The starting design was a 115-residue nanobody modelled against the delta subunit of a methyl-viologen-reducing hydrogenase from Bacillota, where it lay mainly across the target's C-terminal stretch.

Target sequence: MNNQNSFEPKLVVFCCENSGLLAAEQAGKMQLCYPDRVDLIKLPCAGKIDVIYFLKALEKGADGAILLACHQENCRFLKGNSRAGQRVVQVKKMLKEIGIEEERVGIYYIAGNMGHEFVEIVRGMYDKLREMGPNPGKVIK

Starting nanobody: QVQLQESGGGLVQPGGSLRLSCAASGSVSGILVEGWYRQPPGKQREWVATIYKNGEIYYADSVKGRFAISRDNAKNTVYLQMNDLKPEDTAVYYCNAWQIGVFSWGQGTQVTVSS

The predicted pose of the binder on its target:
Amino acid sequence: MNNQNSFEPKLVVFCCENSGLLAAEQAGKMQLCYPDRVDLIKLPCAGKIDVIYFLKALEKGADGAILLACHQENCRFLKGNSRAGQRVVQVKKMLKEIGIEEERVGIYYIAGNMGHEFVEIVRGMYDKLREMGPNPGKVIK
Amino acid sequence: QVQLQESGGGLVQPGGSLRLSCAASGSVSGILVEGWYRQPPGKQREWVATIYKNGEIYYADSVKGRFAISRDNAKNTVYLQMNDLKPEDTAVYYCNAWQIGVFSWGQGTQVTVSS
Repeated sequence: MNNQNSFEPKLVVFCCENSGLLAAEQAGKMQLCYPDRVDLIKLPCAGKIDVIYFLKALEKGADGAILLACHQENCRFLKGNSRAGQRVVQVKKMLKEIGIEEERVGIYYIAGNMGHEFVEIVRGMYDKLREMGPNPGKVIK
Repeated sequence: QVQLQESGGGLVQPGGSLRLSCAASGSVSGILVEGWYRQPPGKQREWVATIYKNGEIYYADSVKGRFAISRDNAKNTVYLQMNDLKPEDTAVYYCNAWQIGVFSWGQGTQVTVSS
């Protein structure tokens, strides 16, 4: 590996099928651009997110991981959305405890028709990761 | 506990060079990642360079080709060689070290690049 590599963040985006994934599909139809190192992972609903999914993403070398979920007021499965928010809070606490920036994970609420907002969230997070630098936790592996 | 002490900051003309040092003491055997950050006036702290224990090195785009991070394991010291300095490099520079469970930060050293 070249010791003077340019840093290009790797971002994992967990997408709720009924919101974030649809917004991503709309962004694609609108031919909107976002960085290549963004991996989209489909979830049937935000309630299927688990703390371990965020931790495994970071362990495998992602620099950040976010969940795109239904807006809380519009979520068909209200408990699922609430649980997802609580799980992201728990991940942030665990990151802080191991000395990793809690801002590397997050949850955003988005409707399926919000393709532009999808790109703004993803690009904004990507830029934040460039300023934070590489995930120190990847060295464990 | 790891304690970090930066040195080498100062005032320099554009195009000049400085070498920052970050000496680590205390429980240094657990350090896995070290790096440099900077806080420009009125802005948030931003990442500059990282060196991993396995020798991997990364730089922010704004400093790549001008700055070089290195580590002297015998002295438990990390360096940041800064060449071709520009006014936008003016900042307080902080080093840090990551161990499982905690980042340790130095107190910062001022670098000012001005005519």

Residues are numbered sequentially along each chain, not by an antibody scheme. Every structure and outcome described here came from computation, and none was measured in an assay.

All three binding loops met the target segment from Pro134 to Ile140: CDR1 through Leu32 and Val33, CDR2 through Thr50, Tyr52 and Tyr58, and CDR3 through Trp98, Ile100 and Phe103. CDR3 also reached target residues Ile98 to Ile100. In the nanobody framework, Trp47 rested against target Phe7 and Met132 to Pro134, while Asp61 formed a salt bridge with target Arg130.

In the first round, with Glu56 to Asp in CDR2, the binder was predicted to hold the target less firmly. The glutamate had made no steady contact, and the variant could not be placed with confidence, so the contacts did not explain the loss.

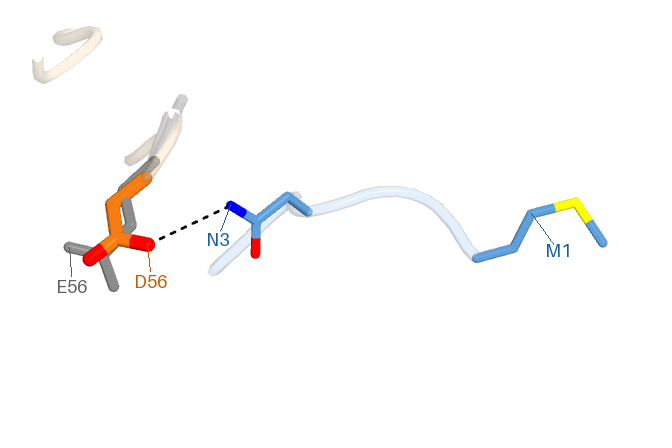
Glu56 to Asp near target Met1 and Asn3, with the old side chain gray, the new one orange and target residues blue. In every panel, a dashed line is a polar contact in that particular model; the description keeps to bonds found in a majority of the models.

Round two changed Phe103 to Met in CDR3, and the modelled interaction was likely better than that of the starting design. The ring had packed against target Gly99 and Pro136, whereas methionine only grazed these and Glu101. Binder Lys64 also lost a hydrogen bond to the backbone of target Gln4. These lighter contacts offered no clear reason for the gain, but the variant became the working design.

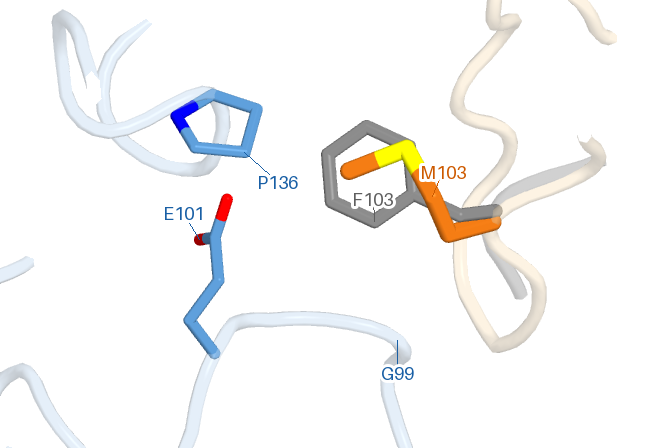
Phe103 to Met beside target Gly99, Glu101 and Pro136.

Predicted affinity for the next variant, Gly30 to Ser in CDR1, stayed about the same. Neither residue engaged the target consistently, which probably explained the tolerance, and glycine was retained.

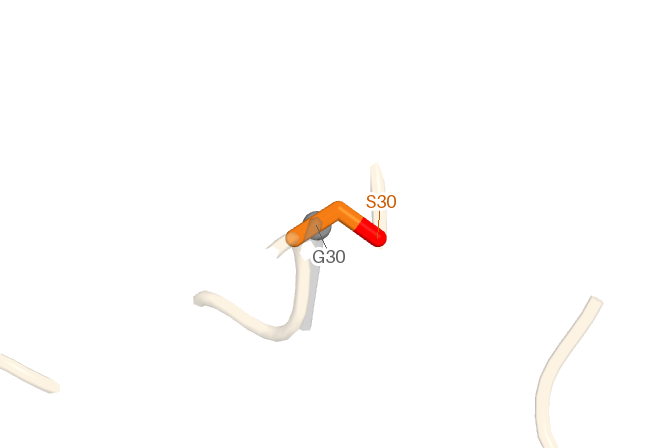
Gly30 to Ser, with no target residue near enough to be drawn.

By the model's reckoning, Trp98 to Val in CDR3 gave a far weaker binder than the working design. Tryptophan had hydrogen-bonded to the backbone of target Ile98 and Gly99 and lain against Gly99, Ile100, Pro136, Gly137, Val139 and Ile140. No reliable pose emerged for the variant. A small valine presumably could not span the two target segments as the indole had.

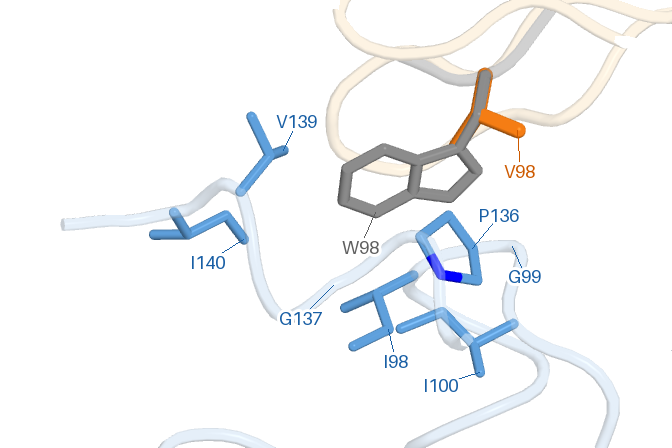
Trp98 to Val, overlaid on the earlier design's pose, among target Ile98 to Ile100, Pro136, Gly137, Val139 and Ile140.

With Met103 to His in round five, the binder was expected to hold the target far less firmly. Methionine had brushed target Gly99, Glu101 and Pro136, while the placement of the histidine variant was uncertain. Since phenylalanine had been accommodated here, polarity seemed a likelier cause than ring shape.

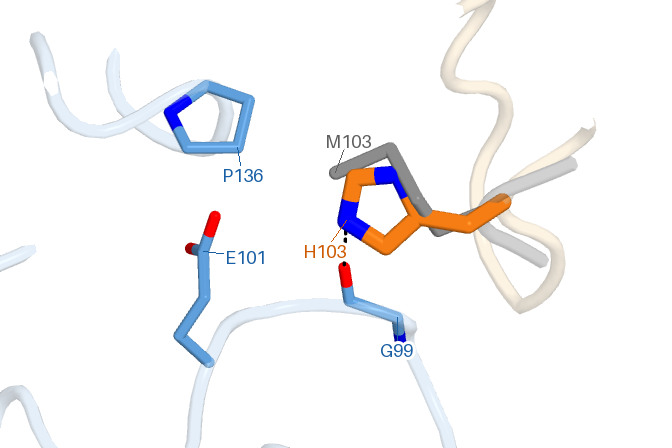
Met103 to His beside target Gly99, Glu101 and Pro136.

For Tyr52 to Arg in CDR2, the computed interaction was likely far worse than that of the working design. Tyrosine had covered target Pro134, Lys138 and Val139 and hydrogen-bonded to the backbone of Asn135. The variant found no dependable pose, perhaps because a flat ring had given way to a flexible, positively charged chain near target Lys138.

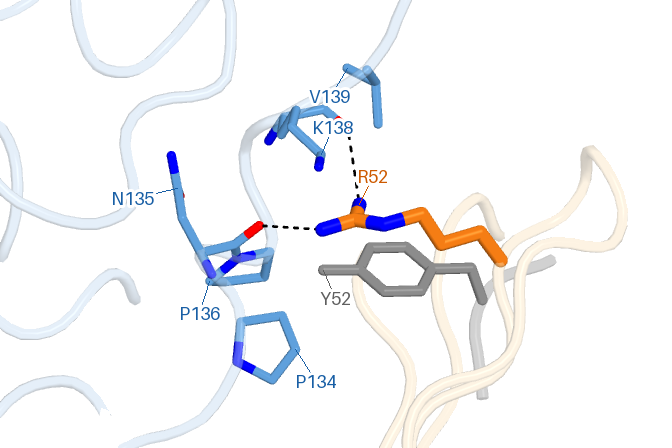
Tyr52 to Arg with target Pro134 to Pro136, Lys138 and Val139.

Round seven changed Val33 to Thr in CDR1, and predicted affinity rose sharply. Valine had touched target Pro136 and Val139. Threonine, similar in shape but bearing a hydroxyl, stayed against Pro136 and added a hydrogen bond to its backbone, a plausible source of the gain.

The surrounding contacts shifted too. Binder Tyr52 and Asn54 reached target Ile140, and Met103 settled onto target Gly99. Binder Leu32 left target Val139, while Tyr37 and Trp47 lost hydrogen bonds to the backbone of target Met132 and Glu131, respectively. Thr33 joined Met103 in the working design.

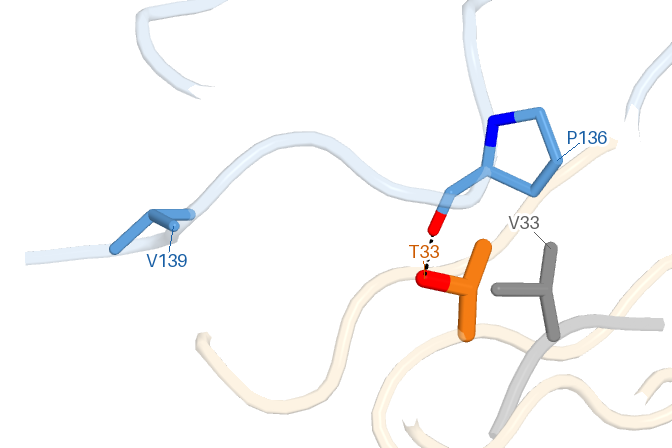
Val33 to Thr beside target Pro136 and Val139.

The model judged the Met103 to Leu variant a weaker binder than this working design. Methionine now rested on target Gly99 and Pro136, but leucine kept only Gly99. Its branched side chain may have been less able to adapt to the proline, suggesting that hydrophobicity alone was insufficient.

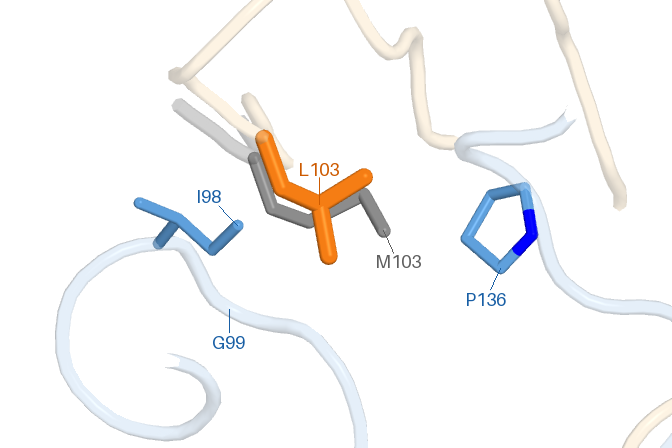
Met103 to Leu near target Ile98, Gly99 and Pro136.

With Tyr58 to Ser in CDR2, the binder's predicted hold on the target was far weaker. Tyrosine had lain against both target Phe7 and Pro134, whereas serine scarcely reached Phe7. The hydrogen bonds of binder Tyr37 and Trp47 returned, but apparently could not make up for the missing ring.

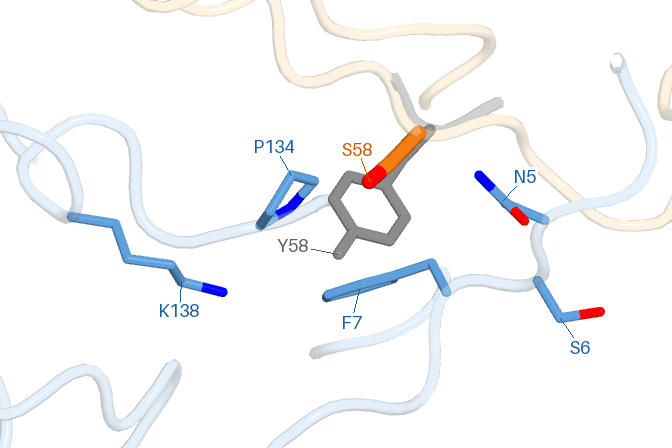
Tyr58 to Ser with target Asn5 to Phe7, Pro134 and Lys138.

In round ten, Tyr52 to Glu gave a modelled interaction likely worse than that of the working design. Tyrosine's contacts with target Pro134, Lys138 and Ile140 and its bond to the Asn135 backbone disappeared, leaving glutamate against Val139 alone. Contacts gained elsewhere, including binder Trp98 on target Ile140, seemed not to compensate.

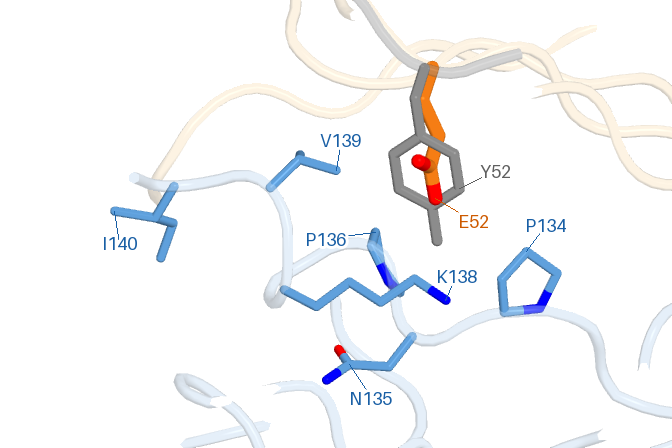
Tyr52 to Glu with target Pro134 to Pro136 and Lys138 to Ile140.

Predicted affinity for the Tyr58 to Val variant went down. Valine preserved the contact with target Phe7 but lost Pro134, and binder Tyr52 and Asn54 both parted from target Ile140. The penalty was milder than with serine, possibly because valine still offered some nonpolar surface to the phenylalanine.

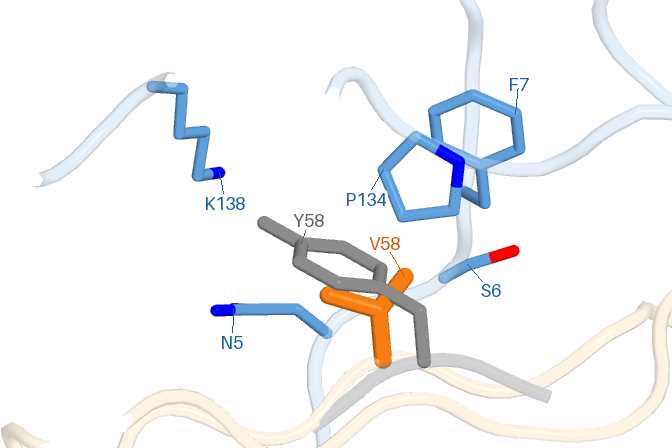
Tyr58 to Val with target Asn5 to Phe7, Pro134 and Lys138.

By the model's estimate, Ile57 to Tyr in CDR2 gave about as good a binder as the working design. Isoleucine had no stable contact at this stage, while tyrosine hydrogen-bonded to the backbone of target Asn3 and, through its own backbone, to target Asn5. Bonds to a possibly mobile chain end may have offered little advantage over bonds to water. The mutation was not kept.

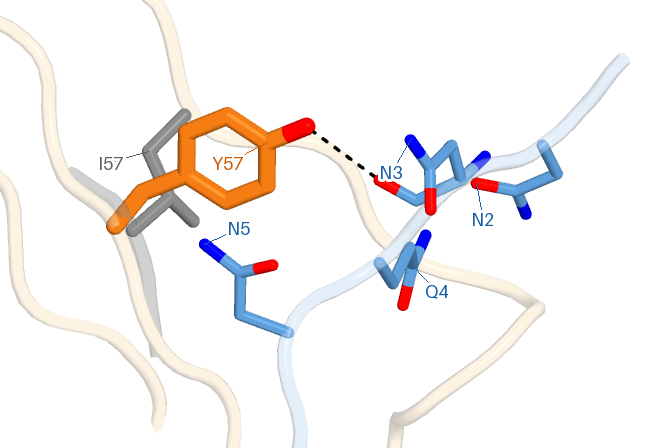
Ile57 to Tyr beside target Asn2 to Asn5.

With Tyr58 to Arg in round thirteen, the binder was predicted to grip the target far less firmly. Arginine lay against target Asn5 and Pro134 but gave up Phe7, and binder Tyr52 lost its own contact with that proline. Length appeared to be no substitute for an aromatic face.

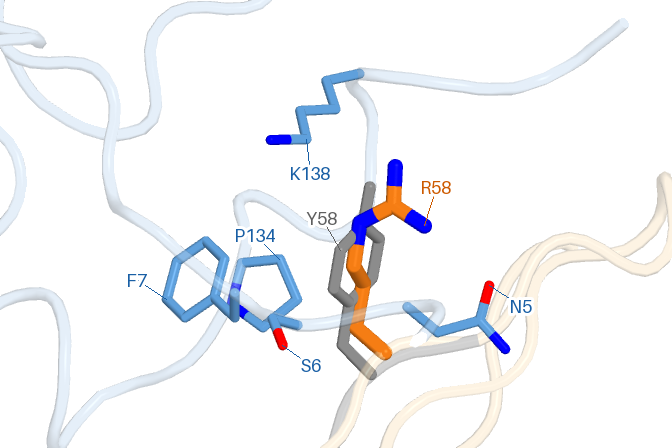
Tyr58 to Arg with target Asn5 to Phe7, Pro134 and Lys138.

For Tyr58 to Gln, the computed interaction was likely much poorer than that of the working design. Glutamine retained target Pro134 but not Phe7, and binder Lys64 lost a hydrogen bond to target Ser6. The three polar replacements had all largely or wholly lost Phe7 and fared worse than valine, suggesting that this nonpolar contact mattered particularly.

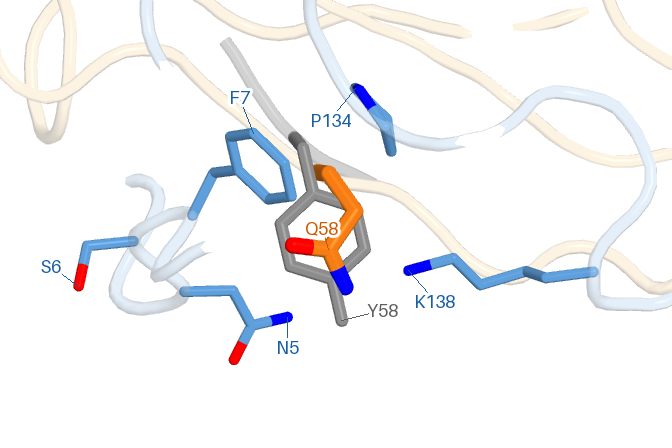
Tyr58 to Gln with target Asn5 to Phe7, Pro134 and Lys138.

Predicted affinity for the Thr33 to Leu variant fell steeply. Threonine had both touched target Pro136 and bonded to its backbone, whereas the variant could not be positioned reliably. Leucine lacked the hydroxyl and, being larger than the original valine, may also have crowded the site.

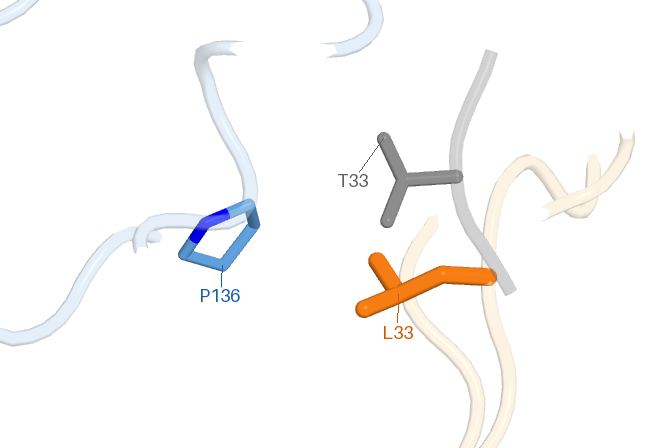
Thr33 to Leu beside target Pro136.

In round sixteen, Tyr52 to Val produced what the model rated a far weaker binder than the working design. No convincing pose replaced the one in which tyrosine had engaged target Pro134, Asn135, Lys138 and Ile140. With positive, negative and small nonpolar replacements all disfavored, the likely common cause was loss of the ring and its hydrogen bond.

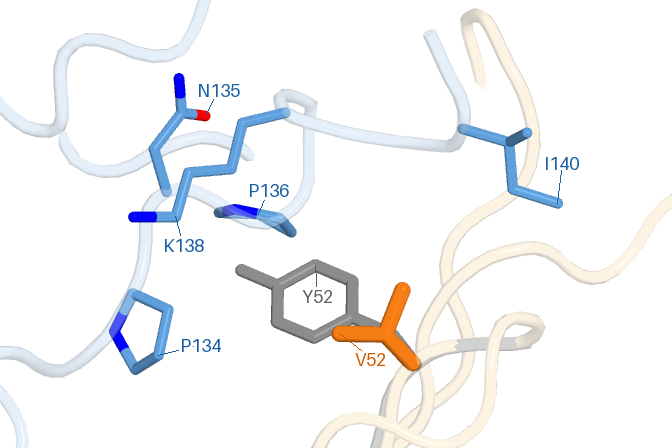
Tyr52 to Val with target Pro134 to Pro136, Lys138 and Ile140.

The best design overall thus carried Val33 to Thr and Phe103 to Met. It was predicted to bind far better than the starting nanobody, with moderate confidence in the modelled interface.

Final nanobody: QVQLQESGGGLVQPGGSLRLSCAASGSVSGILTEGWYRQPPGKQREWVATIYKNGEIYYADSVKGRFAISRDNAKNTVYLQMNDLKPEDTAVYYCNAWQIGVMSWGQGTQVTVSS

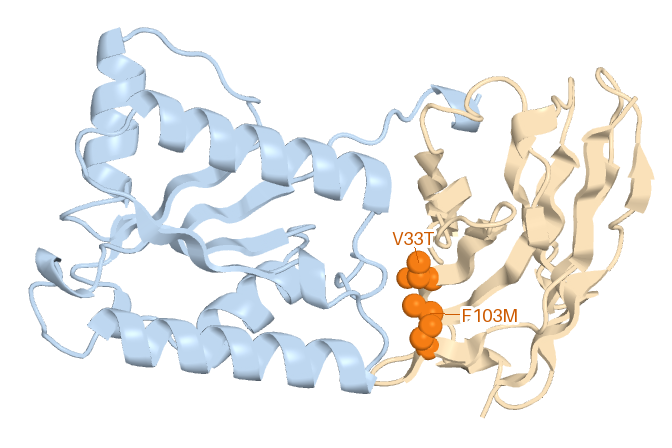
The final complex, with the target pale blue, the binder pale orange and the side chains that differ from the start as orange spheres.

Taken together, the predictions favored a binder that covered the target's Pro134 and Pro136 and hydrogen-bonded to nearby backbone. Three aromatic binder residues appeared to carry the interface: Tyr52 along target Pro134 to Ile140, Tyr58 across target Phe7 and Pro134, and Trp98 between the target segments around Ile98 and Pro136. Framework Trp47 and the Asp61 salt bridge accompanied them, although neither was varied. Binder position 33 did best with a small, hydrogen-bonding threonine, and position 103 with a flexible, nonpolar methionine. The predictions argued against exchanging the three aromatics for smaller or charged residues, placing leucine at 33, using histidine or leucine at 103, or shortening Glu56, and they showed no benefit from extra hydrogen bonds to the target's N-terminus.